Reading the interface of a minibinder against a HEAT repeat protein

The surface this binder covers is mostly helical, with aromatic and aliphatic side chains lying among charged ones. It belongs to a HEAT repeat domain-containing protein from Streptomycetaceae, of which our target may be a single domain.

Target sequence: MKHLRKTAVDLVLGEQSTHELPMLAAEALARGVDSPALRTLAGLSRADASRELFWQAMAELGFPRPDPETAWHHRMRWAAQSLLRGELSPYDASDQIYWCASHLERSPHATSVTDRFLGLQLAWEELQGQAPAVEDQMREAATALLRASPDAPRP

Starting binder, 63 residues: SKTPLMQAIDAVEAAMEELEDQGLQMSDEYKALHKLHAKLLKELLRIRIRNGDASPFDYARFR

Computed backbone of the complex, before any changes:
């Protein structure tokens, strides 16, 4: 389900090709994610029907189409979670969080996030001999971000 | 008394604002400007740290 939610966010933000949706649906089925529209989508070869079927499948799976602001929040939170799981390096996580937060303009919370992660990214670059200390601070910042975010993804 | 670096930051911000007004935040041009903007802000912070005016963890003074 997590791969489909990433696809949905990428599709909303204009970063996902519709031609790939049938393959992504087939991969999700192989992982045990299943719905009637998802099965139909996995069998398609036509891109123009794929977008509508994808959103139907996501609705059947309980993940409604997010608006763009919600999509940026999802992506930002997933980058923070990936850092805490050790799936992203501190540099890559800070870069993704900074990019996402910059699209959440006019939020005092987002401005604080951009400032903090830019400074931590610089610390990573300047203090390489102290990389464990910078990693710890990155984890603390990611934890604070996840606690402060009001927008939890739908269960 | 803006330095050349601060003037460059201002120019990049102005260019980004123009693309934002056109709804082009997802364009390749905006992404390139955004990356440059981050690099210039980090360079400004790096200079302030070298001069003893900031620490790497004093991100509140970055802006």
């Amino acid at each position: 389900m997590k791969h489909l939610r990433k696809t949905a966010v990428d599709l909303v933000l204009g970063e996902q090709s519709t031609h790939e949706l049938p393959m992504l649906a087939a991969e999700a089925l192989a992982r045990g994610v299943d719905s009637p529209a998802l099965r139909t989508l996995a069998g398609l070869s036509r891109a123009d029907a794929s977008r509508e079927l994808f959103w139907q499948a996501m609705a059947e799976l309980g993940f409604p189409r997010p608006d763009p602001e919600t999509a940026w929040h999802h992506r930002m939170r997933w980058a923070a979670q990936s850092l805490l799981r050790g799936e992203l390096s501190p540099y890559d996580a800070s870069d993704q969080i900074y990019w996402c937060a910059s699209h959440l303009e006019r939020s005092p919370h987002a401005t604080s996030v951009t400032d903090r992660f830019l400074g931590l990214q610089l610390a990573w670059e300047e203090l390489q001999g102290q990389a464990p200390a910078v990693e710890d601070q990155m984890r603390e910042a990611a934890t604070a971000l996840l606690r402060a975010s009001p927008d939890a993804p739908r269960p | 008394s803006k330095t050349p670096l601060m003037q460059a930051i201002d120019a990049v911000e102005a260019a980004m604002e123009e693309l934002e007004d056109q709804g082009l935040q997802m364009s390749d041009e905006y992404k390139a400007l955004h990356k440059l903007h981050a690099k210039l802000l980090k360079e400004l912070l790096r200079i302030r740290i070298r001069n003893g005016d900031a620490s790497p963890f004093d991100y509140a003074r970055f802006r």

All structures and binding effects here come from computation, and none from measurement. Each design makes one replacement in the template, the best binder so far.

After H34Q, is the binder predicted to bind more or less avidly? Result: less avidly. In the binder's second helix, H34 rests against target Y98 and W99 and hydrogen bonds to target S102. Glutamine can hydrogen bond too but has no ring, which may be what matters. The variant cannot be placed with confidence.

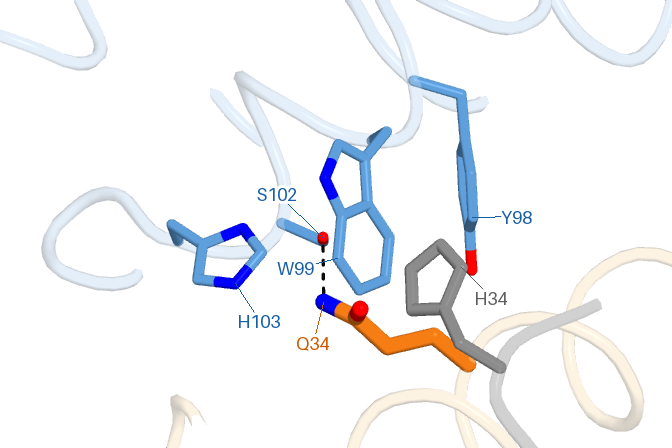
H34Q beside target Y98, W99, S102 and H103, with the old side chain gray, the new one orange and the target's residues blue. Here and below, any dashes link polar atoms that lie close in one sampled model; the description keeps to bonds found in a majority of the models.

True or false: with K31W, the binder is expected to bind less well than the template. Result: true, far less well. K31, on the same helix, lies against target W99 and forms a salt bridge with target E15. Tryptophan removes the charge and adds bulk, either of which could hurt, and no reliable pose emerges.

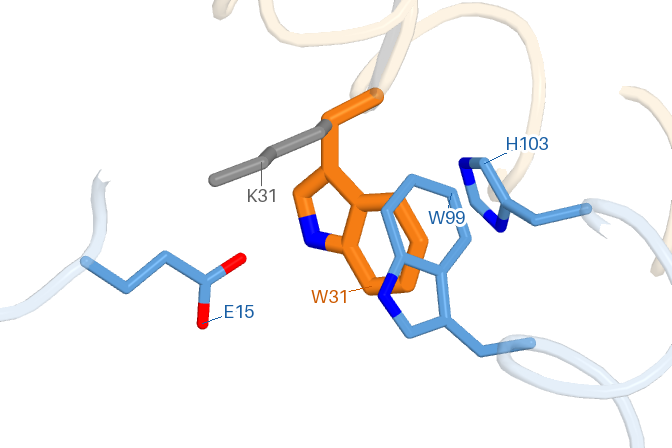
K31W, laid onto the earlier design's pose, with target E15, W99 and H103.

Might the Y59R variant be expected to bind more poorly? Result: no, binding should be similar. Y59, in the binder's tail loop, leans on target D115 and R116. Arginine could in principle pair with the aspartate, but makes no lasting contact. The template keeps tyrosine.

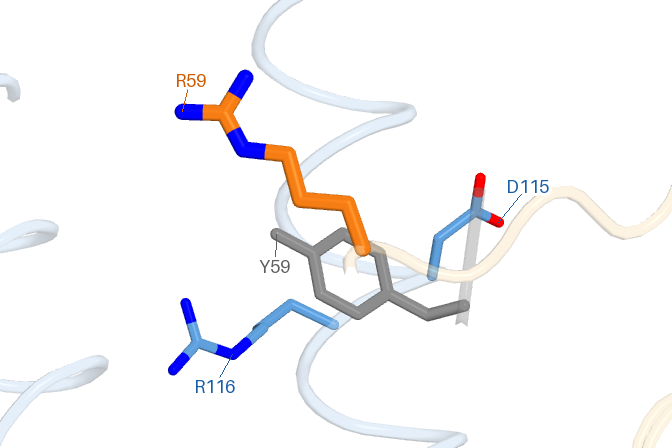
Y59R with target D115 and R116.

Could Y59F give the binder a tighter predicted hold? Result: no, the hold stays similar. Phenylalanine keeps the contacts with target D115 and R116 without the hydroxyl. Since arginine is also tolerated, even the ring seems to contribute little, and the template is unchanged.

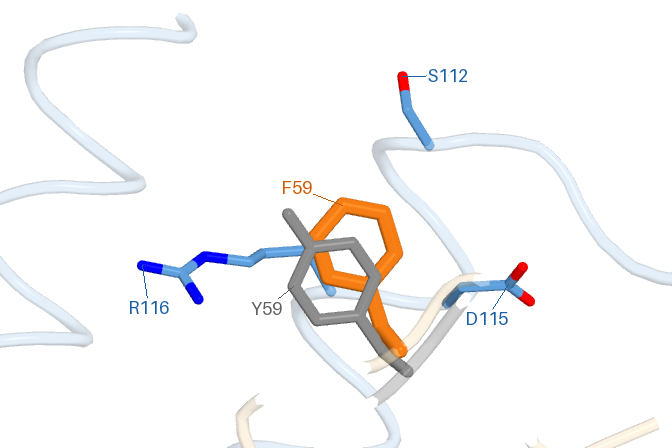
Y59F with target S112, D115 and R116.

Does I49W bring about stronger predicted binding? Result: yes, stronger binding. Near the end of the second helix, I49 only grazes target L122. Tryptophan spreads over target L122, E126 and L127, and binder P56 gains contact with target G119. The broad ring probably covers surface that isoleucine cannot reach. This design becomes the template.

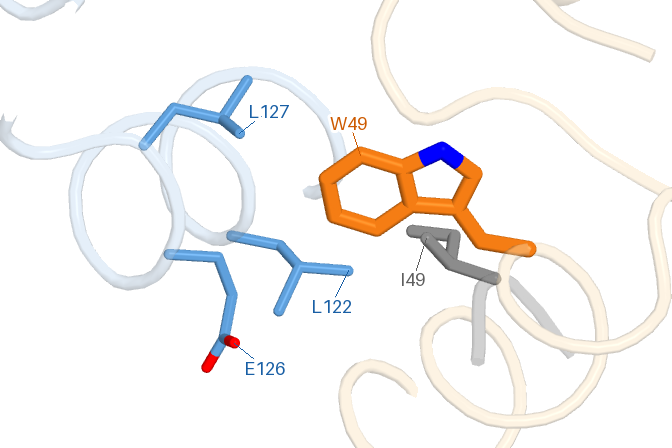
I49W with target L122, E126 and L127.

After K42I, does the modelled binder bind more or less avidly? Result: far less avidly. Midway along the helix, K42 lays its carbon chain on target L118 and L122, hydrogen bonds to target Q121 and pairs with target E125. Isoleucine offers only a short, branched, nonpolar chain, so losing the polar tip is a likely cause, though the variant's pose is uncertain.

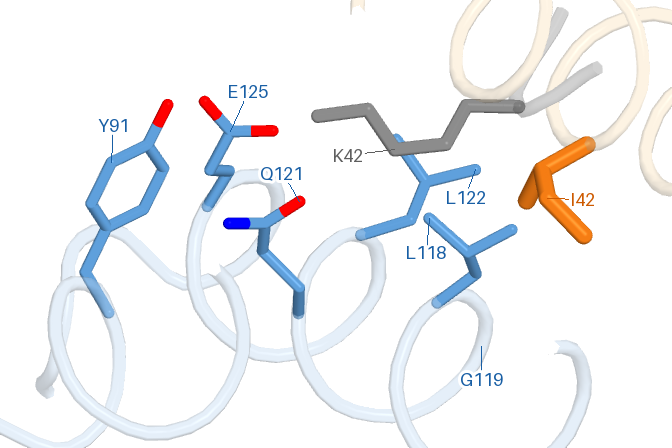
K42I with target Y91, L118, G119, Q121, L122 and E125.

True or false: with K31D, predicted binding falls below the template's. Result: true, it falls. Aspartate loses the salt bridge to target E15, whose charge it shares, and scarcely reaches target W99. Binder M26 and H34 lose target W72 and Y98, respectively. New contacts, including a salt bridge from binder R61 to target D115, apparently fail to compensate. Both replacements at this position suggest a need for lysine's reach and charge.

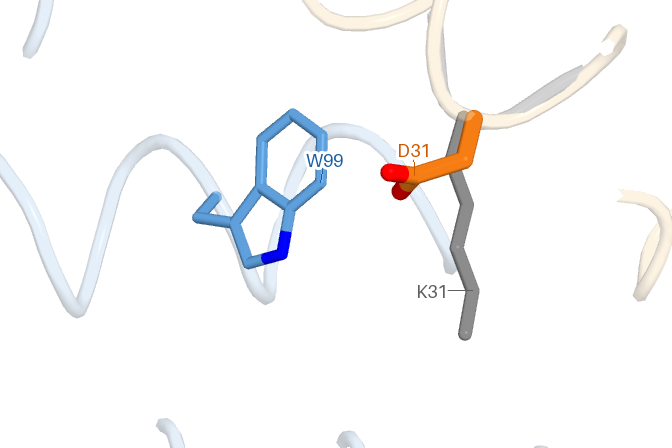
K31D near target W99, with the old binder laid onto the new pose.

Might the P56Q variant be expected to bind more poorly? Result: yes, poorer binding is expected. In the tail loop, P56 sits against the small target residues G119 and A123. Glutamine touches target L127 instead. Proline's compact ring probably suits this close approach, and may also steady the loop.

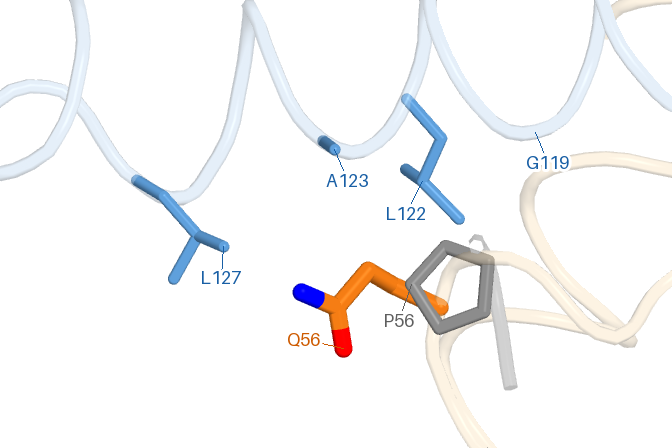
P56Q with target G119, L122, A123 and L127.

Could R46H tighten the computed hold? Result: no, it loosens it. From the second helix, R46 lies over target L122 and E126 and forms salt bridges with target E125 and E126. Histidine retains only the leucine contact, presumably being too short and too weakly charged for the acidic pair.

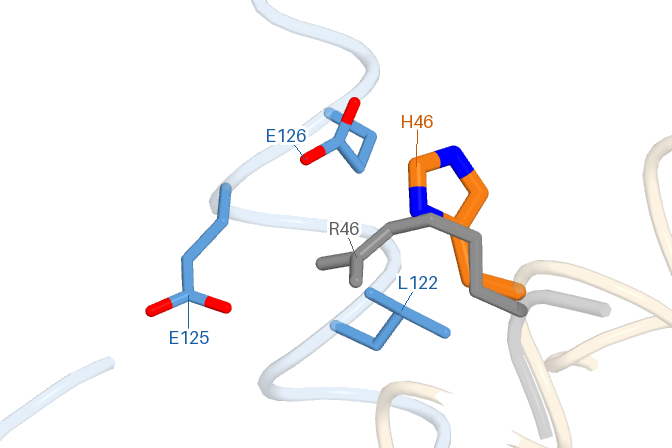
R46H with target L122, E125 and E126.

Does F57V bring about stronger binding than the template's? Result: no, predicted binding weakens. F57 reaches from the tail loop to target L120, A123, L127, V134 and Q137. Valine keeps only the last of these. This largely nonpolar patch seems to need size as well as hydrophobicity.

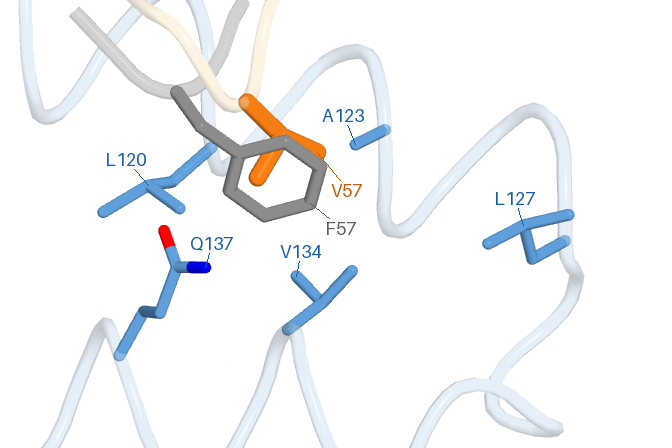
F57V with target L120, A123, L127, V134 and Q137.

After M26D, should we expect more or less avid binding? Result: less avid, it seems. In the loop before the second helix, M26 nestles against target E15, W72 and W99. Aspartate holds no steady contact, while binder K31 loses target W99 and binder H34 loses target Y98. A short acid is plausibly a poor partner for tryptophans and a glutamate.

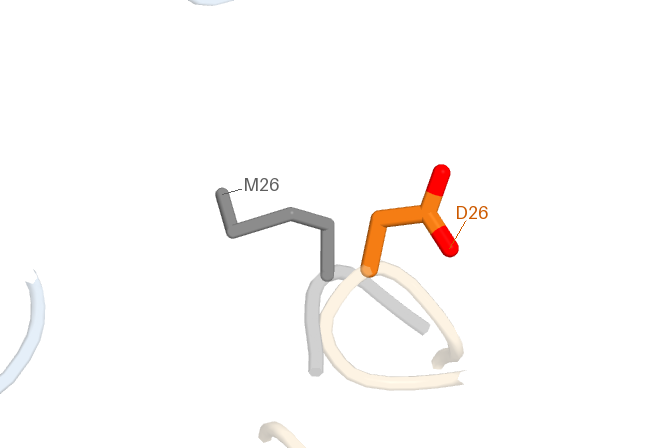
M26D, with the old binder laid onto the new pose and no target residue close enough to be drawn.

True or false: with L41M, the binder is predicted to bind less well. Result: true. L41, in the second helix, meets target L118, whereas methionine turns to target H109. Both side chains are nonpolar, so the branched shape of leucine may simply fit better.

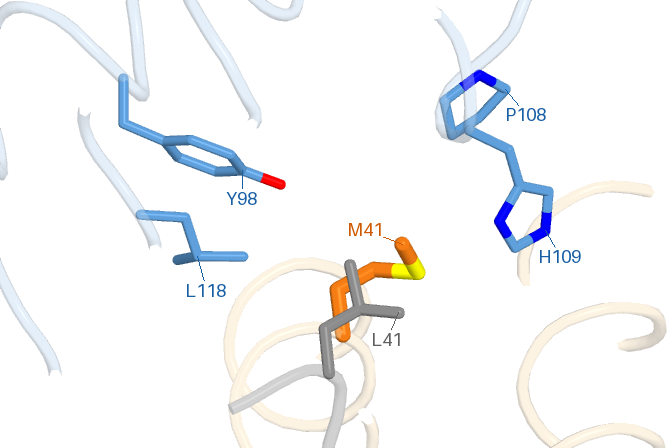
L41M with target Y98, P108, H109 and L118.

Might the Y30M variant be expected to bind more poorly? Result: yes, it should. Early in the second helix, Y30 rests on target W99, a contact that methionine does not sustain. Farther off, binder F57 loses target V134 and binder R63 settles against target D115. The loss of ring-to-ring packing is the likeliest explanation.

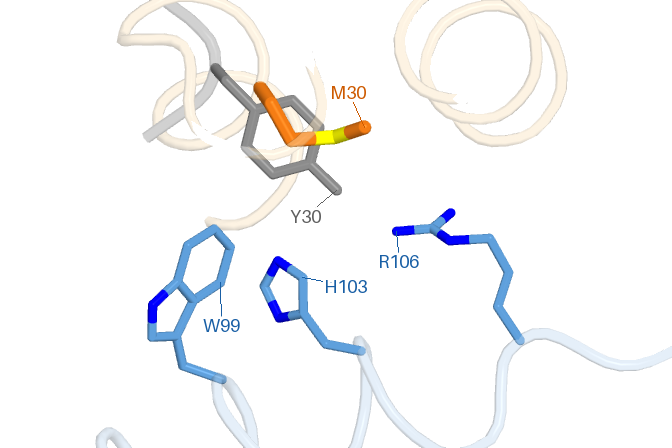
Y30M with target W99, H103 and R106.

Could A60S give the binder a tighter predicted hold? Result: yes, a tighter hold. A60, in the tail loop, has no steady target contact, and serine merely brushes target D115. Nearby, however, the backbone of binder F57 now hydrogen bonds to target R116, while binder R61 hydrogen bonds to target T114 and pairs with target D115. The benefit may be indirect, through a rearranged loop. This design becomes the template.

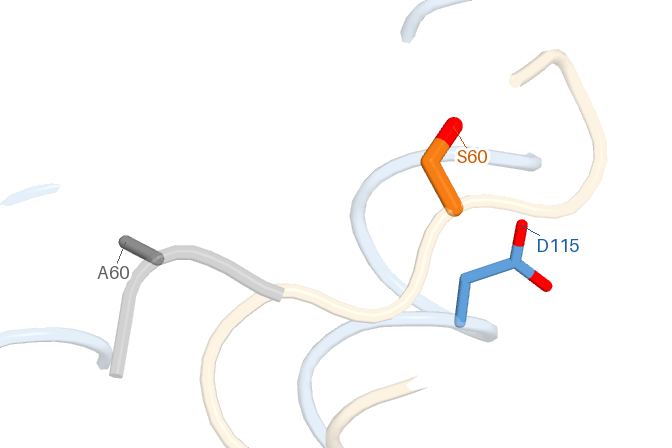
A60S near target D115, with the old binder laid onto the new pose.

Does Q25T bring about stronger predicted binding? Result: no, it roughly matches the template. In the loop before the second helix, Q25 skims target W99 and H103, and threonine skims only the histidine. So little contact probably leaves little at stake. Glutamine stays.

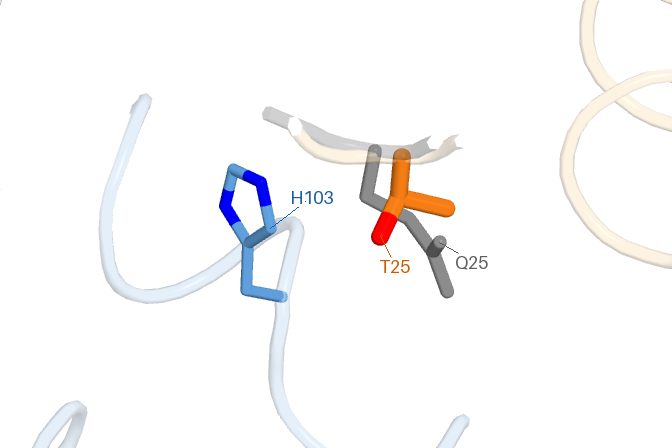
Q25T with target H103.

After A38M, is the binder predicted to bind more or less avidly? Result: far more avidly. In the second helix, A38 touches target Y98. Methionine spans target Y98 and L118, probably filling space that alanine leaves empty. Binder M26 gains contact with target W99, and binder Y59 with target L118. Binder H34 loses its hydrogen bond to target S102, so that bond appears dispensable here. This design becomes the template.

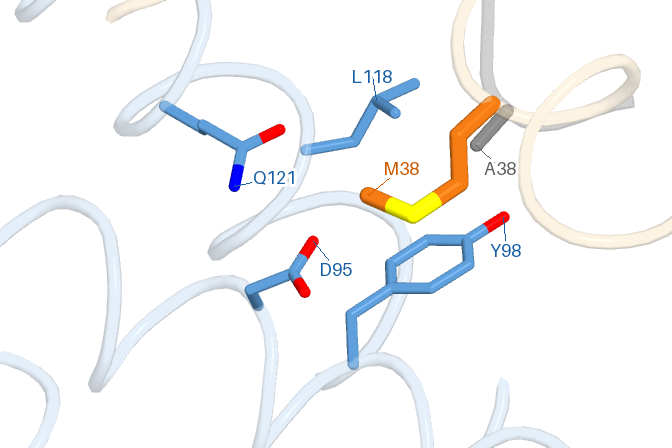
A38M with target D95, Y98, L118 and Q121.

The best design overall carries I49W+A60S+A38M. It is predicted to bind far better than the starting binder, and its interface is modelled with confidence.

Final binder: SKTPLMQAIDAVEAAMEELEDQGLQMSDEYKALHKLHMKLLKELLRIRWRNGDASPFDYSRFR

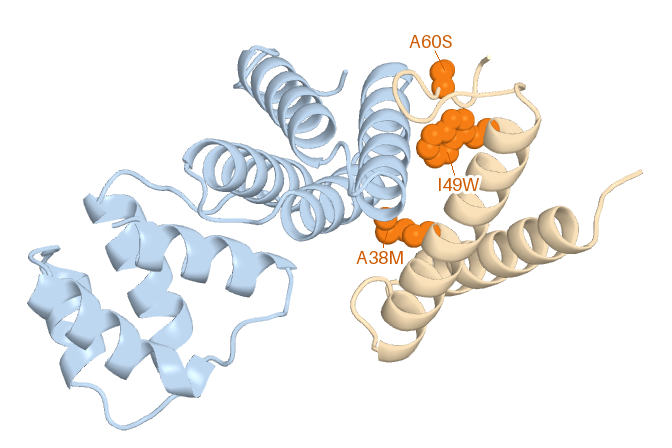
The whole final complex, with the target pale blue, the binder pale orange and the side chains that differ from the start as orange spheres.

What, then, does this target want? The predictions favor ample nonpolar coverage: binder M38 across target Y98 and L118, binder L41 on target L118, binder W49 over target L122 and L127, and binder F57 in the patch around target L120 and V134. Around target W99 they favor the binder's flexible M26 and the rings of its Y30 and H34. They also favor long, positive side chains facing the target's glutamates, with binder K31 at E15, K42 at E125 and R46 at E126.

In the tail loop, the predictions prefer compact proline at binder position 56 and serine over alanine at 60, while binder positions 25 and 59 tolerate the replacements tried. They argue against removing those positive charges, putting aspartate near target E15, and giving up the rings at binder positions 30, 34 and 57, even where the substitute is also nonpolar.